Researcher: The target is a bacterial DUF2442 domain-containing protein, with this sequence: MDITHVEAIANHRLRVTFREHGSKIFDLRPYLGKGIFKELKNERYFRKVRIVRGGIEWPHQQDLSAETLYYRSVPLR

The starting antibody Fv, numbered sequentially along each chain, is: VH: QVQLQQSGPELVKPGASVKISCKASGYITELDTASWVKQRPGEGPEWIGRIFMDVGKSSSTGKFKDKATLTADKSSNTAYIHLSSLTSEDSAVYFCARYNVLVRKYYWGQGTTLTVSS VL: DIQMTQSPASLSASVGEAVTITCRLSENVGNNLAWYQQKQGKSPQLLVYRASRLEEGVPSRFSGSGSGTQFSLKINSLQPEDFGTYYCQHNSHETYTFGGGTKLEIK

This is the structural model for those sequences.
């Protein structure tokens, strides 16, 4: 599952585009009170997400695998 | 404070099946994964695959696709590996590992020795 | 599959010396490369993740470097407890591999 695009959108959500599976929406709000994901509450920092091999990451080592994004995201309509 | 406890050693005959468990105690998140690693004596570790505990979806390397089935029981916080059609090549120590992405920690089980003997 | 070549396969060094172990991959994995230590009879223990990040509790004499296709683990000022086998490992996709290992013997 290769990610070709990731975009931070409103309400702490990500639009994630997969090479062979289109775009999906991942909602980070359930995780913003937990562990190192608390920092993602800051919108400016949240927008620093980037694609890495196998998933996405933020500068201070928060990451999500492509599989997590695929299985836990909802389709974009 | 997370501890992983694997099921005990197994001695089985060729052609049989076995199911090894890995139970976590302590806090685990819905984004958690459980991975399985095979290690034969004198060899390096070999990654089998992983399962996403919450949704029950798994992936494994092609070598283990027809050998191993990964399952999870979220209510008991237990991951399983089912090994089928056992041969002597399956004799090894099997390790589980759990990854908590929210605190970026791996937790390892103690290993389960499987001996396949005629 | 991504091919991983770990070198050397074995080495001996004295307490207090520095050693470097390398891992070369057939494909670019960015920084998604980990280093593990394994003592006989024990599970693998994570030392370094994301090429250069030291796992909590790991002594600062361990350091990782590299990116893309070539990575190194350096151990400064070897201690008696550092003997064992070291593995590089990646998991950037559904394919997970360990390197062949480096057996470190302390003279």
């Amino acid at each position: 599952m290769d990610i070709t695009h990731v975009e931070a959108i409103a309400n702490h959500r990500l639009r994630v585009t997969f090479r062979e599976h289109g775009s999906k929406i991942f909602d980070l709000r359930p995780y913003l009170g937990k562990g190192i994901f608390k920092e993602l509450k800051n919108e400016r920092y949240f927008r620093k997400v980037r694609i890495v091999r196998g998933g996405i990451e933020w500068p201070h080592q928060q990451d999500l695998s492509a599989e997590t994004l695929y299985y836990r995201s909802v389709p974009l309509r | 404070q997370v501890q992983l406890q694997q099921s005990g050693p197994e001695l089985v005959k060729p052609g049989a099946s076995v199911k090894i468990s890995c139970k976590a105690s302590g806090y685990i998140t819905e984004l958690d994964t459980a991975s399985w690693v095979k290690q034969r004596p004198g060899e390096g570790p070999e990654w089998i695959g992983r399962i996403f505990m919450d949704v029950g979806k798994s992936s494994s390397t092609g070598k283990f696709k027809d050998k191993a089935t990964l399952t999870a029981d979220k209510s008991s916080n237990t991951a399983y590996i089912h090994l089928s059609s056992l041969t002597s090549e399956d004799s090894a120590v099997y390790f589980c590992a759990r990854y908590n992405v929210l605190v970026r920690k791996y937790y390892w089980g103690q290993g389960t020795t499987l001996t396949v003997s005629s | 599959d991504i091919q991983m070549t770990q070198s050397p396969a074995s080495l001996s060094a004295s307490v207090g010396e520095a050693v470097t172990i390398t891992c070369r991959l057939s494909e670019n994995v960015g920084n998604n490369l980990a280093w593990y230590q394994q003592k006989q009879g024990k599970s693998p223990q994570l030392l370094v993740y994301r090429a250069s990040r030291l796992e909590e509790g790991v002594p600062s004499r361990f350091s990782g470097s590299g990116s893309g296709t070539q990575f190194s683990l350096k151990i400064n000022s070897l201690q008696p407890e550092d003997f064992g086998t070291y593995y590089c490992q990646h998991n950037s996709h559904e394919t997970y591999t360990f390197g062949g290992g480096t057996k470190l013997e302390i003279k």

Modeller: Every structure and binding outcome here is a prediction, with no experimental measurement behind it.

Researcher: What happens with heavy F52W and V55L together with light S92E and H93G?

Modeller: The design ranks about the same, so the start remains the incumbent. In CDR-H2, Trp52 keeps the packing against target Glu67 and Tyr71 and hydrogen-bonds to Thr68, while position 55 shifts from target Tyr71 to Arg72. In CDR-L3, Glu92 gives up serine's hydrogen bond to target Arg53, and Gly93 only brushes the target. Light Arg50 also loses its salt bridge to target Asp63. Gains and losses may cancel.

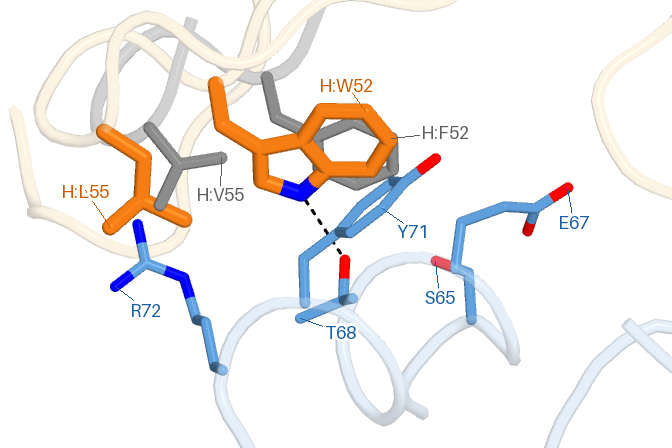
Heavy F52W and V55L near target Glu67, Thr68, Tyr71 and Arg72, with old side chains gray, new ones orange and target residues blue. Each close-up shows one of several predicted models, with close polar atoms joined by dashes; only those that persist from model to model count as bonds in the text.

Researcher: And light H93T alone?

Modeller: Predicted binding is essentially unchanged, and the incumbent stays. Histidine and threonine both just graze target Gly54 and Glu67, so little seems to depend on this side chain at this stage.

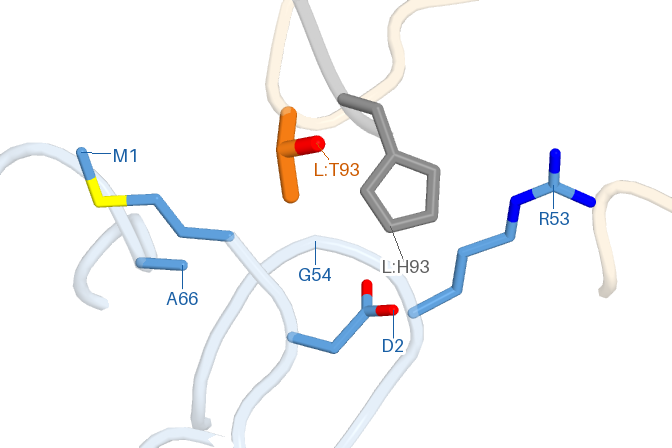
Light H93T near target Asp2, Arg53 and Gly54.

Researcher: What does light R53N do?

Modeller: The modelled interaction gets stronger, making this the incumbent. The CDR-L2 arginine hardly meets target Gln61, whereas asparagine hydrogen-bonds to it. A short amide plausibly suits that neutral polar partner better than a long, charged chain. Light Arg50 also settles against Gln61, and heavy Leu31 against target Arg72.

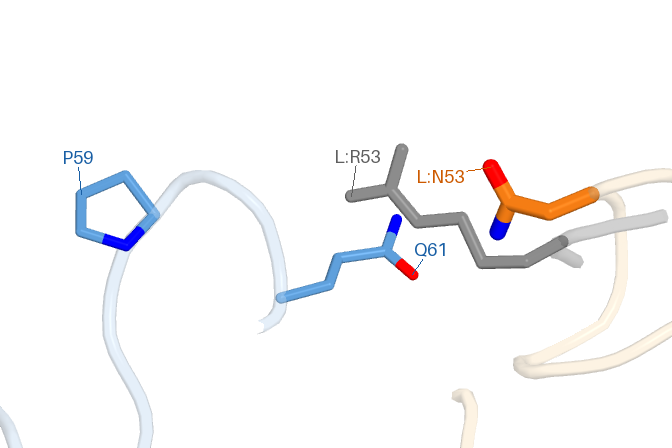
Light R53N beside target Pro59 and Gln61.

Researcher: How about heavy L102F, in CDR-H3?

Modeller: It is predicted to strengthen binding and is carried forward. Like leucine, phenylalanine lies against target Tyr31, Lys34 and Phe37, with a main-chain hydrogen bond to Ile36. The partners are the same, so I infer that the broader ring fills this largely aromatic patch better. Heavy Val101 also gains packing with target Phe37, and heavy Leu31 with target Thr68.

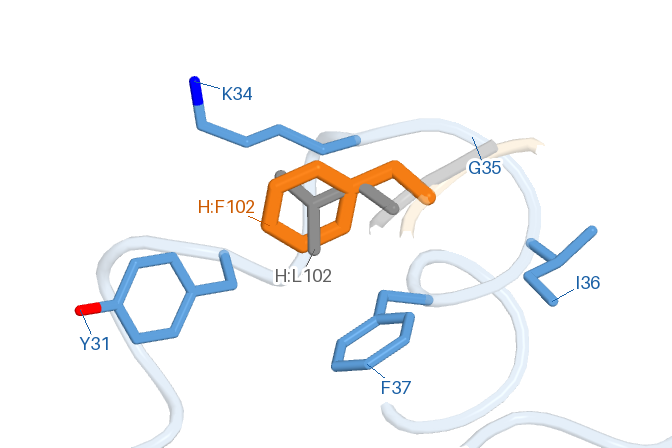
Heavy L102F among target Tyr31, Lys34, Ile36 and Phe37.

Researcher: What about heavy F102V at the same position?

Modeller: That ranks worse, so Phe102 stays. Valine keeps the main-chain bond and the contacts with target Lys34 and Phe37, but no longer packs against Tyr31. It is probably too short to span the patch.

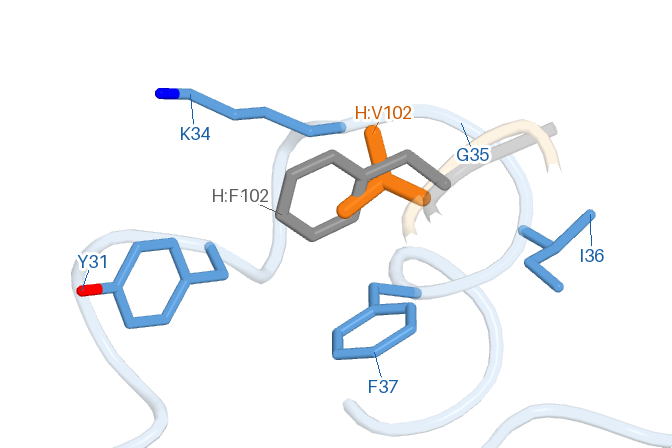
Heavy F102V among target Tyr31, Lys34, Ile36 and Phe37.

Researcher: What comes of heavy Y99F?

Modeller: The modelled interaction gets weaker, and the substitution is dropped. This CDR-H3 tyrosine lightly touches target Asp63, while phenylalanine has no lasting contact. The hydroxyl may matter beside that carboxylate, though so faint a contact is thin evidence, and heavy Arg104 actually gains a salt bridge to Asp63.

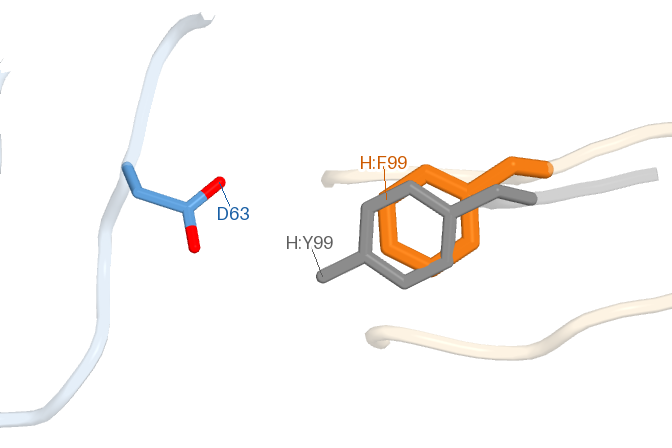
Heavy Y99F near target Asp63.

Researcher: Suppose heavy Y99F comes with heavy V101P, light E27N and light R50K.

Modeller: The ranking holds level, and the incumbent stands. Phe99 again has no steady partner, Pro101 loosens valine's packing with target Phe37 and Asp63, and Asn27 in CDR-L1 forfeits a salt bridge to target Arg53. Lys50 preserves the bridges to target Glu57 and Asp63, as a positive charge can. The contacts don't explain why the cost of Y99F disappears.

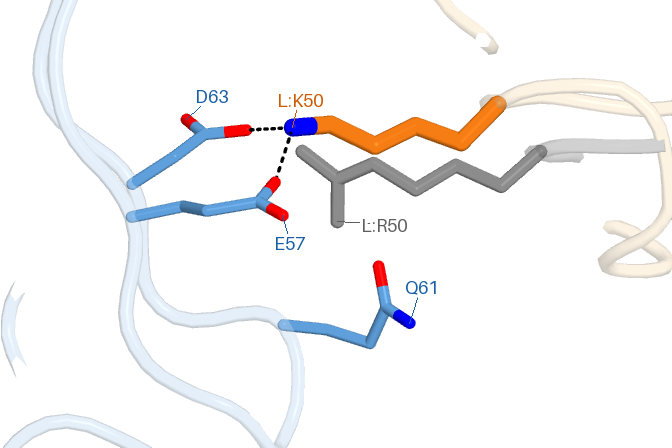
Light R50K near target Glu57, Gln61 and Asp63.

Researcher: And heavy L31Y, V55W and F102W with light E94F?

Modeller: Together they are predicted to weaken binding greatly, and none is kept. Yet heavy Tyr31 adds a hydrogen bond to the target's Tyr31, Trp55 reaches target Arg72 as well as Tyr71, and Trp102 retains phenylalanine's contacts. Light Phe94 removes a like-charge approach to target Asp2 but loses packing with Gly54. So much added bulk may strain the fit, though no single substitution can be blamed.

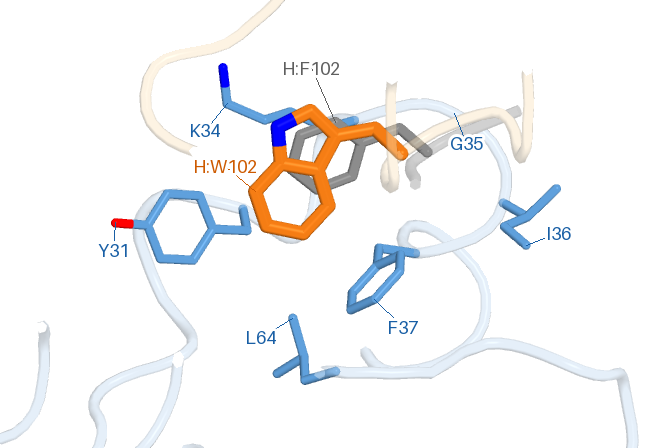
Heavy F102W among target Tyr31, Lys34, Ile36, Phe37 and Leu64.

Researcher: What does heavy F52G give?

Modeller: A design that ranks worse and is set aside. Phenylalanine rests against Glu67 on a target helix, and glycine has no side chain to replace it. The lost packing is a likely cause, perhaps along with a more flexible CDR-H2.

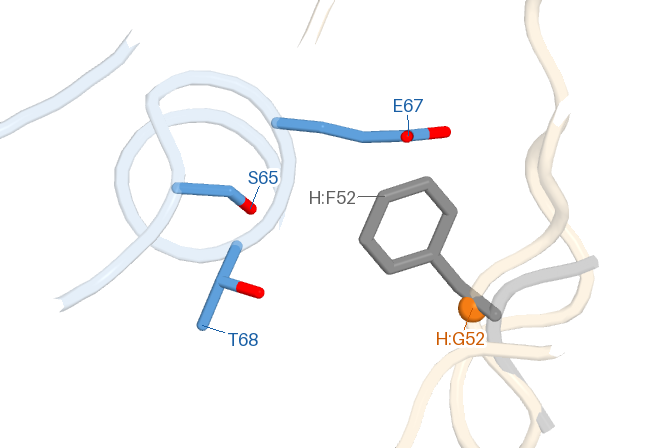
Heavy F52G near target Ser65, Glu67 and Thr68.

Researcher: How does heavy L31D fare?

Modeller: It weakens predicted binding, so leucine stays. In CDR-H1, Leu31 nestles against target Tyr31, Thr68 and Arg72, and aspartate holds none of them. Even with an arginine nearby, this spot appears to favor nonpolar surface over a small charged group that is costly to strip of water.

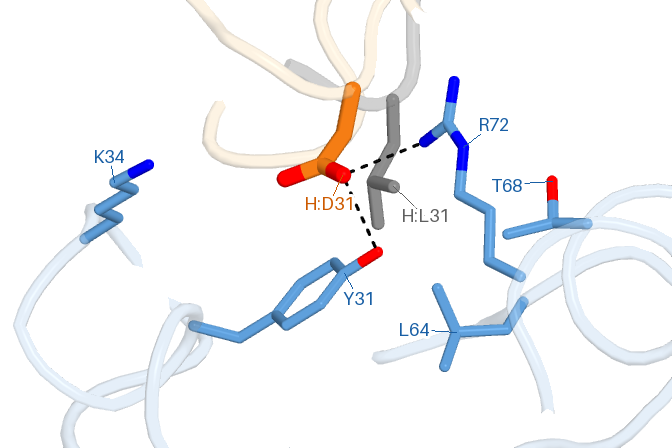
Heavy L31D near target Tyr31, Thr68 and Arg72.

Researcher: What about heavy F102N?

Modeller: The modelled interaction gets weaker, and the incumbent keeps Phe102. Asparagine retains the main-chain bond to target Ile36 and adds a hydrogen bond to the backbone of Lys34, but leaves Tyr31 and Phe37. The polar bond apparently cannot repay the lost hydrophobic packing.

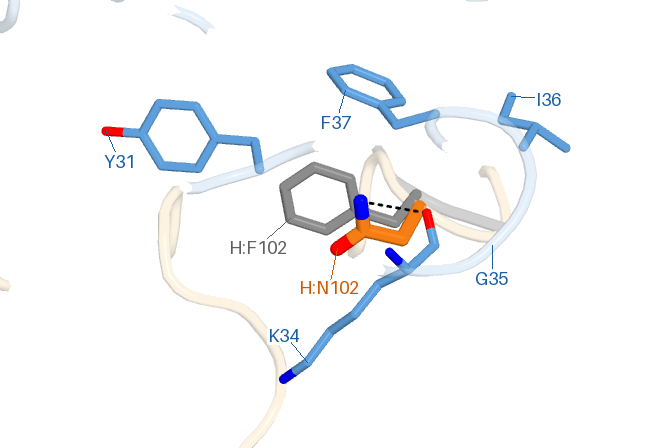
Heavy F102N among target Tyr31, Lys34, Ile36 and Phe37.

Researcher: And heavy F52L?

Modeller: It ranks about level and is not adopted in this step. Leucine packs against target Glu67 and also Tyr71, while heavy Val55 loses Tyr71 and heavy Leu31 loses target Thr68. Taken with the glycine result, this suggests position 52 needs some bulk but no aromatic ring.

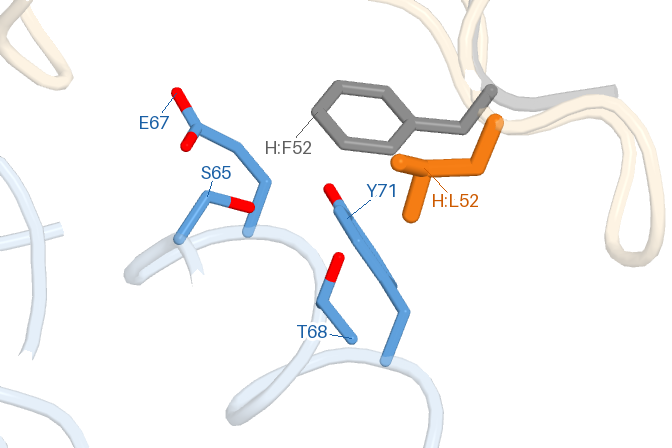
Heavy F52L near target Glu67, Thr68 and Tyr71.

Researcher: What if heavy F52L is combined with heavy E30D, heavy V101P and light S92D?

Modeller: This set ranks better, and all of it enters the incumbent. Asp30 in CDR-H1 trades packing with target Tyr31 for a salt bridge to Lys34, keeping the backbone hydrogen bond to Arg72. Light Asp92 lies against target Arg53, where serine by now had no steady contact. Leu52 packs as it did alone, Pro101 touches more lightly than valine, and heavy Ser59 gains a hydrogen bond to target Glu67. Acids beside basic target residues are a plausible explanation, but neither aspartate is tested by itself.

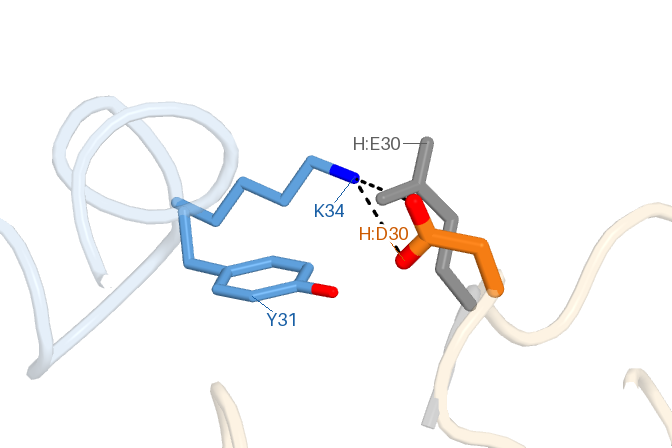
Heavy E30D beside target Tyr31 and Lys34.

Researcher: Does light N31S change anything?

Modeller: Predicted binding hardly moves, and it is not kept. Neither asparagine nor serine at this CDR-L1 position makes steady contact with the target.

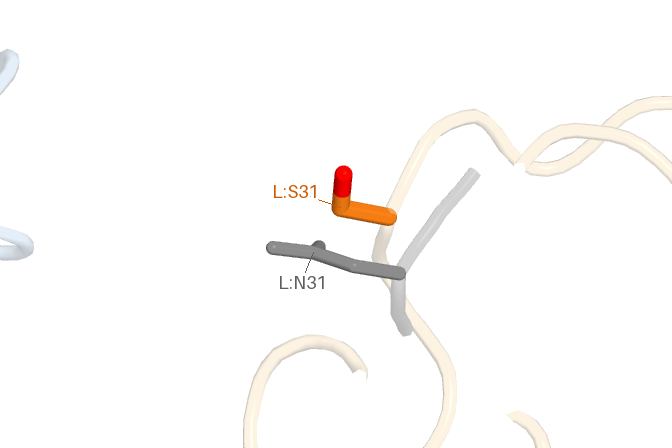
Light N31S, with no target residue close enough to be drawn.

Researcher: What happens with heavy L31P?

Modeller: It ranks worse, leaving Leu31 in place. Proline still meets target Tyr31 and picks up Thr68, but loses Arg72. Next door, heavy Asp30 loses both its salt bridge to target Lys34 and its backbone bond to Arg72. Proline's constrained backbone may reshape the loop and displace its neighbor.

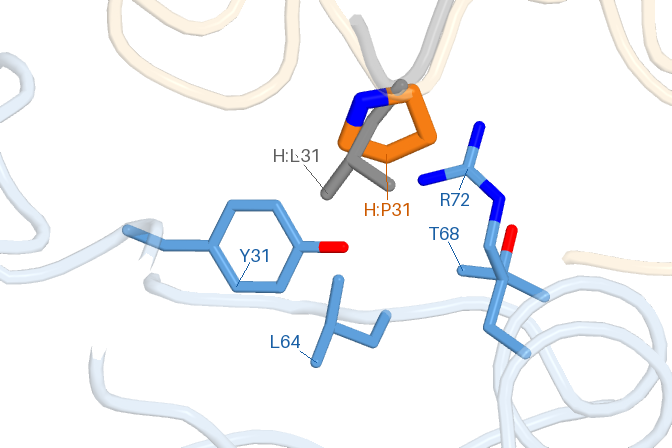
Heavy L31P near target Tyr31, Thr68 and Arg72.

Researcher: How about light N32Y?

Modeller: The modelled interaction stays about as strong, so the incumbent is unchanged. Asparagine has no steady partner, while tyrosine packs against and hydrogen-bonds to Glu57 on a target strand. Light Asp92 gains a salt bridge to target Arg53, but light Glu94 slips off target Gly54. New contacts need not bring a net gain.

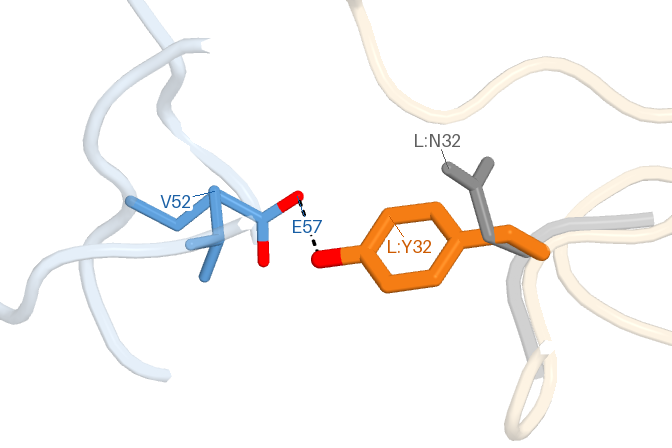
Light N32Y near target Val52 and Glu57.

Researcher: And light E94T?

Modeller: It makes no clear difference to the ranking and is not retained. This CDR-L3 glutamate hydrogen-bonds to the backbone of target Met1 and packs against Gly54, whereas threonine only skims Gly54 and Glu67. Light Asp92 again gains the salt bridge to target Arg53, which may compensate.

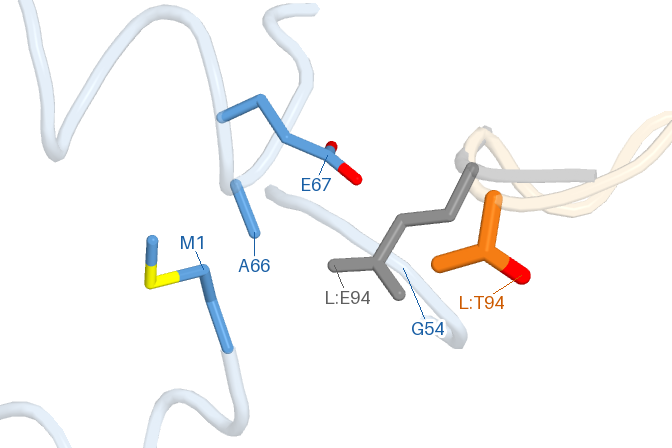
Light E94T near target Met1, Gly54 and Glu67.

Researcher: What about heavy Y27L, L52Y, K57R and Y99A together?

Modeller: The design ranks far worse, and the incumbent stands. Leu27 loses a faint touch on target Lys34. Tyr52 hydrogen-bonds to target Ser65 but leaves Tyr71, to which Arg57 adds a hydrogen bond. Ala99 removes the hydrogen bond that Tyr99 now makes to target Asp63. Elsewhere, heavy Ser59 lets go of target Glu67 and heavy Arg104 of target Gln61. Losing Tyr99 is a suspect, given Y99F alone, but this step cannot isolate it.

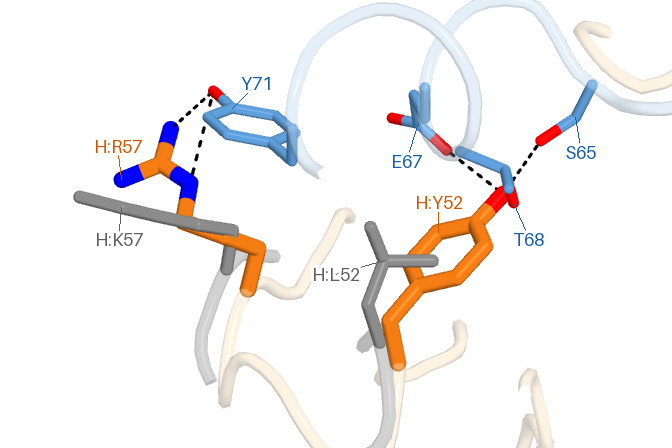
Heavy L52Y and K57R near target Ser65, Glu67, Thr68 and Tyr71.

Researcher: Which design is best overall?

Modeller: The one carrying heavy E30D, F52L, V101P and L102F with light R53N and S92D. It ranks far better than the start, and its interface is predicted with confidence.

Its sequence is: VH: QVQLQQSGPELVKPGASVKISCKASGYITDLDTASWVKQRPGEGPEWIGRILMDVGKSSSTGKFKDKATLTADKSSNTAYIHLSSLTSEDSAVYFCARYNPFVRKYYWGQGTTLTVSS VL: DIQMTQSPASLSASVGEAVTITCRLSENVGNNLAWYQQKQGKSPQLLVYRASNLEEGVPSRFSGSGSGTQFSLKINSLQPEDFGTYYCQHNDHETYTFGGGTKLEIK

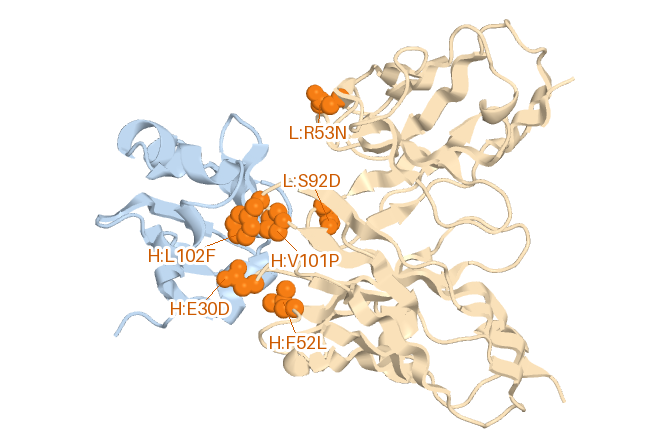
The final complex, with the target pale blue, the binder pale orange and side chains that differ from the start as orange spheres.

Researcher: So what does this target want from a binder?

Modeller: The predictions favor hydrophobic packing flanked by matched charges. Heavy 102 does best as phenylalanine, covering target Tyr31, Lys34 and Phe37 while its main chain bonds to Ile36. Heavy 31 favors leucine against target Tyr31 and Arg72, and heavy 52 accepts leucine or phenylalanine against target Glu67. Tyrosine is preferred at heavy 99, by target Asp63, and asparagine at light 53, by target Gln61, although that hydrogen bond is not evident in the final model.

Around these, the best design pairs heavy Asp30 with target Lys34, heavy Asp54 with target Arg72, and heavy Arg50 with target Glu67. Light Arg50 bridges target Glu57 and Asp63, while light Glu27 and Asp92 meet target Arg53. These pairings are not tested individually. Light 31, 32, 93 and 94 tolerate the single substitutions tried.

The predictions argue against small or polar side chains at heavy 102, aspartate or proline at heavy 31, glycine at heavy 52, and adding several bulky aromatics at once.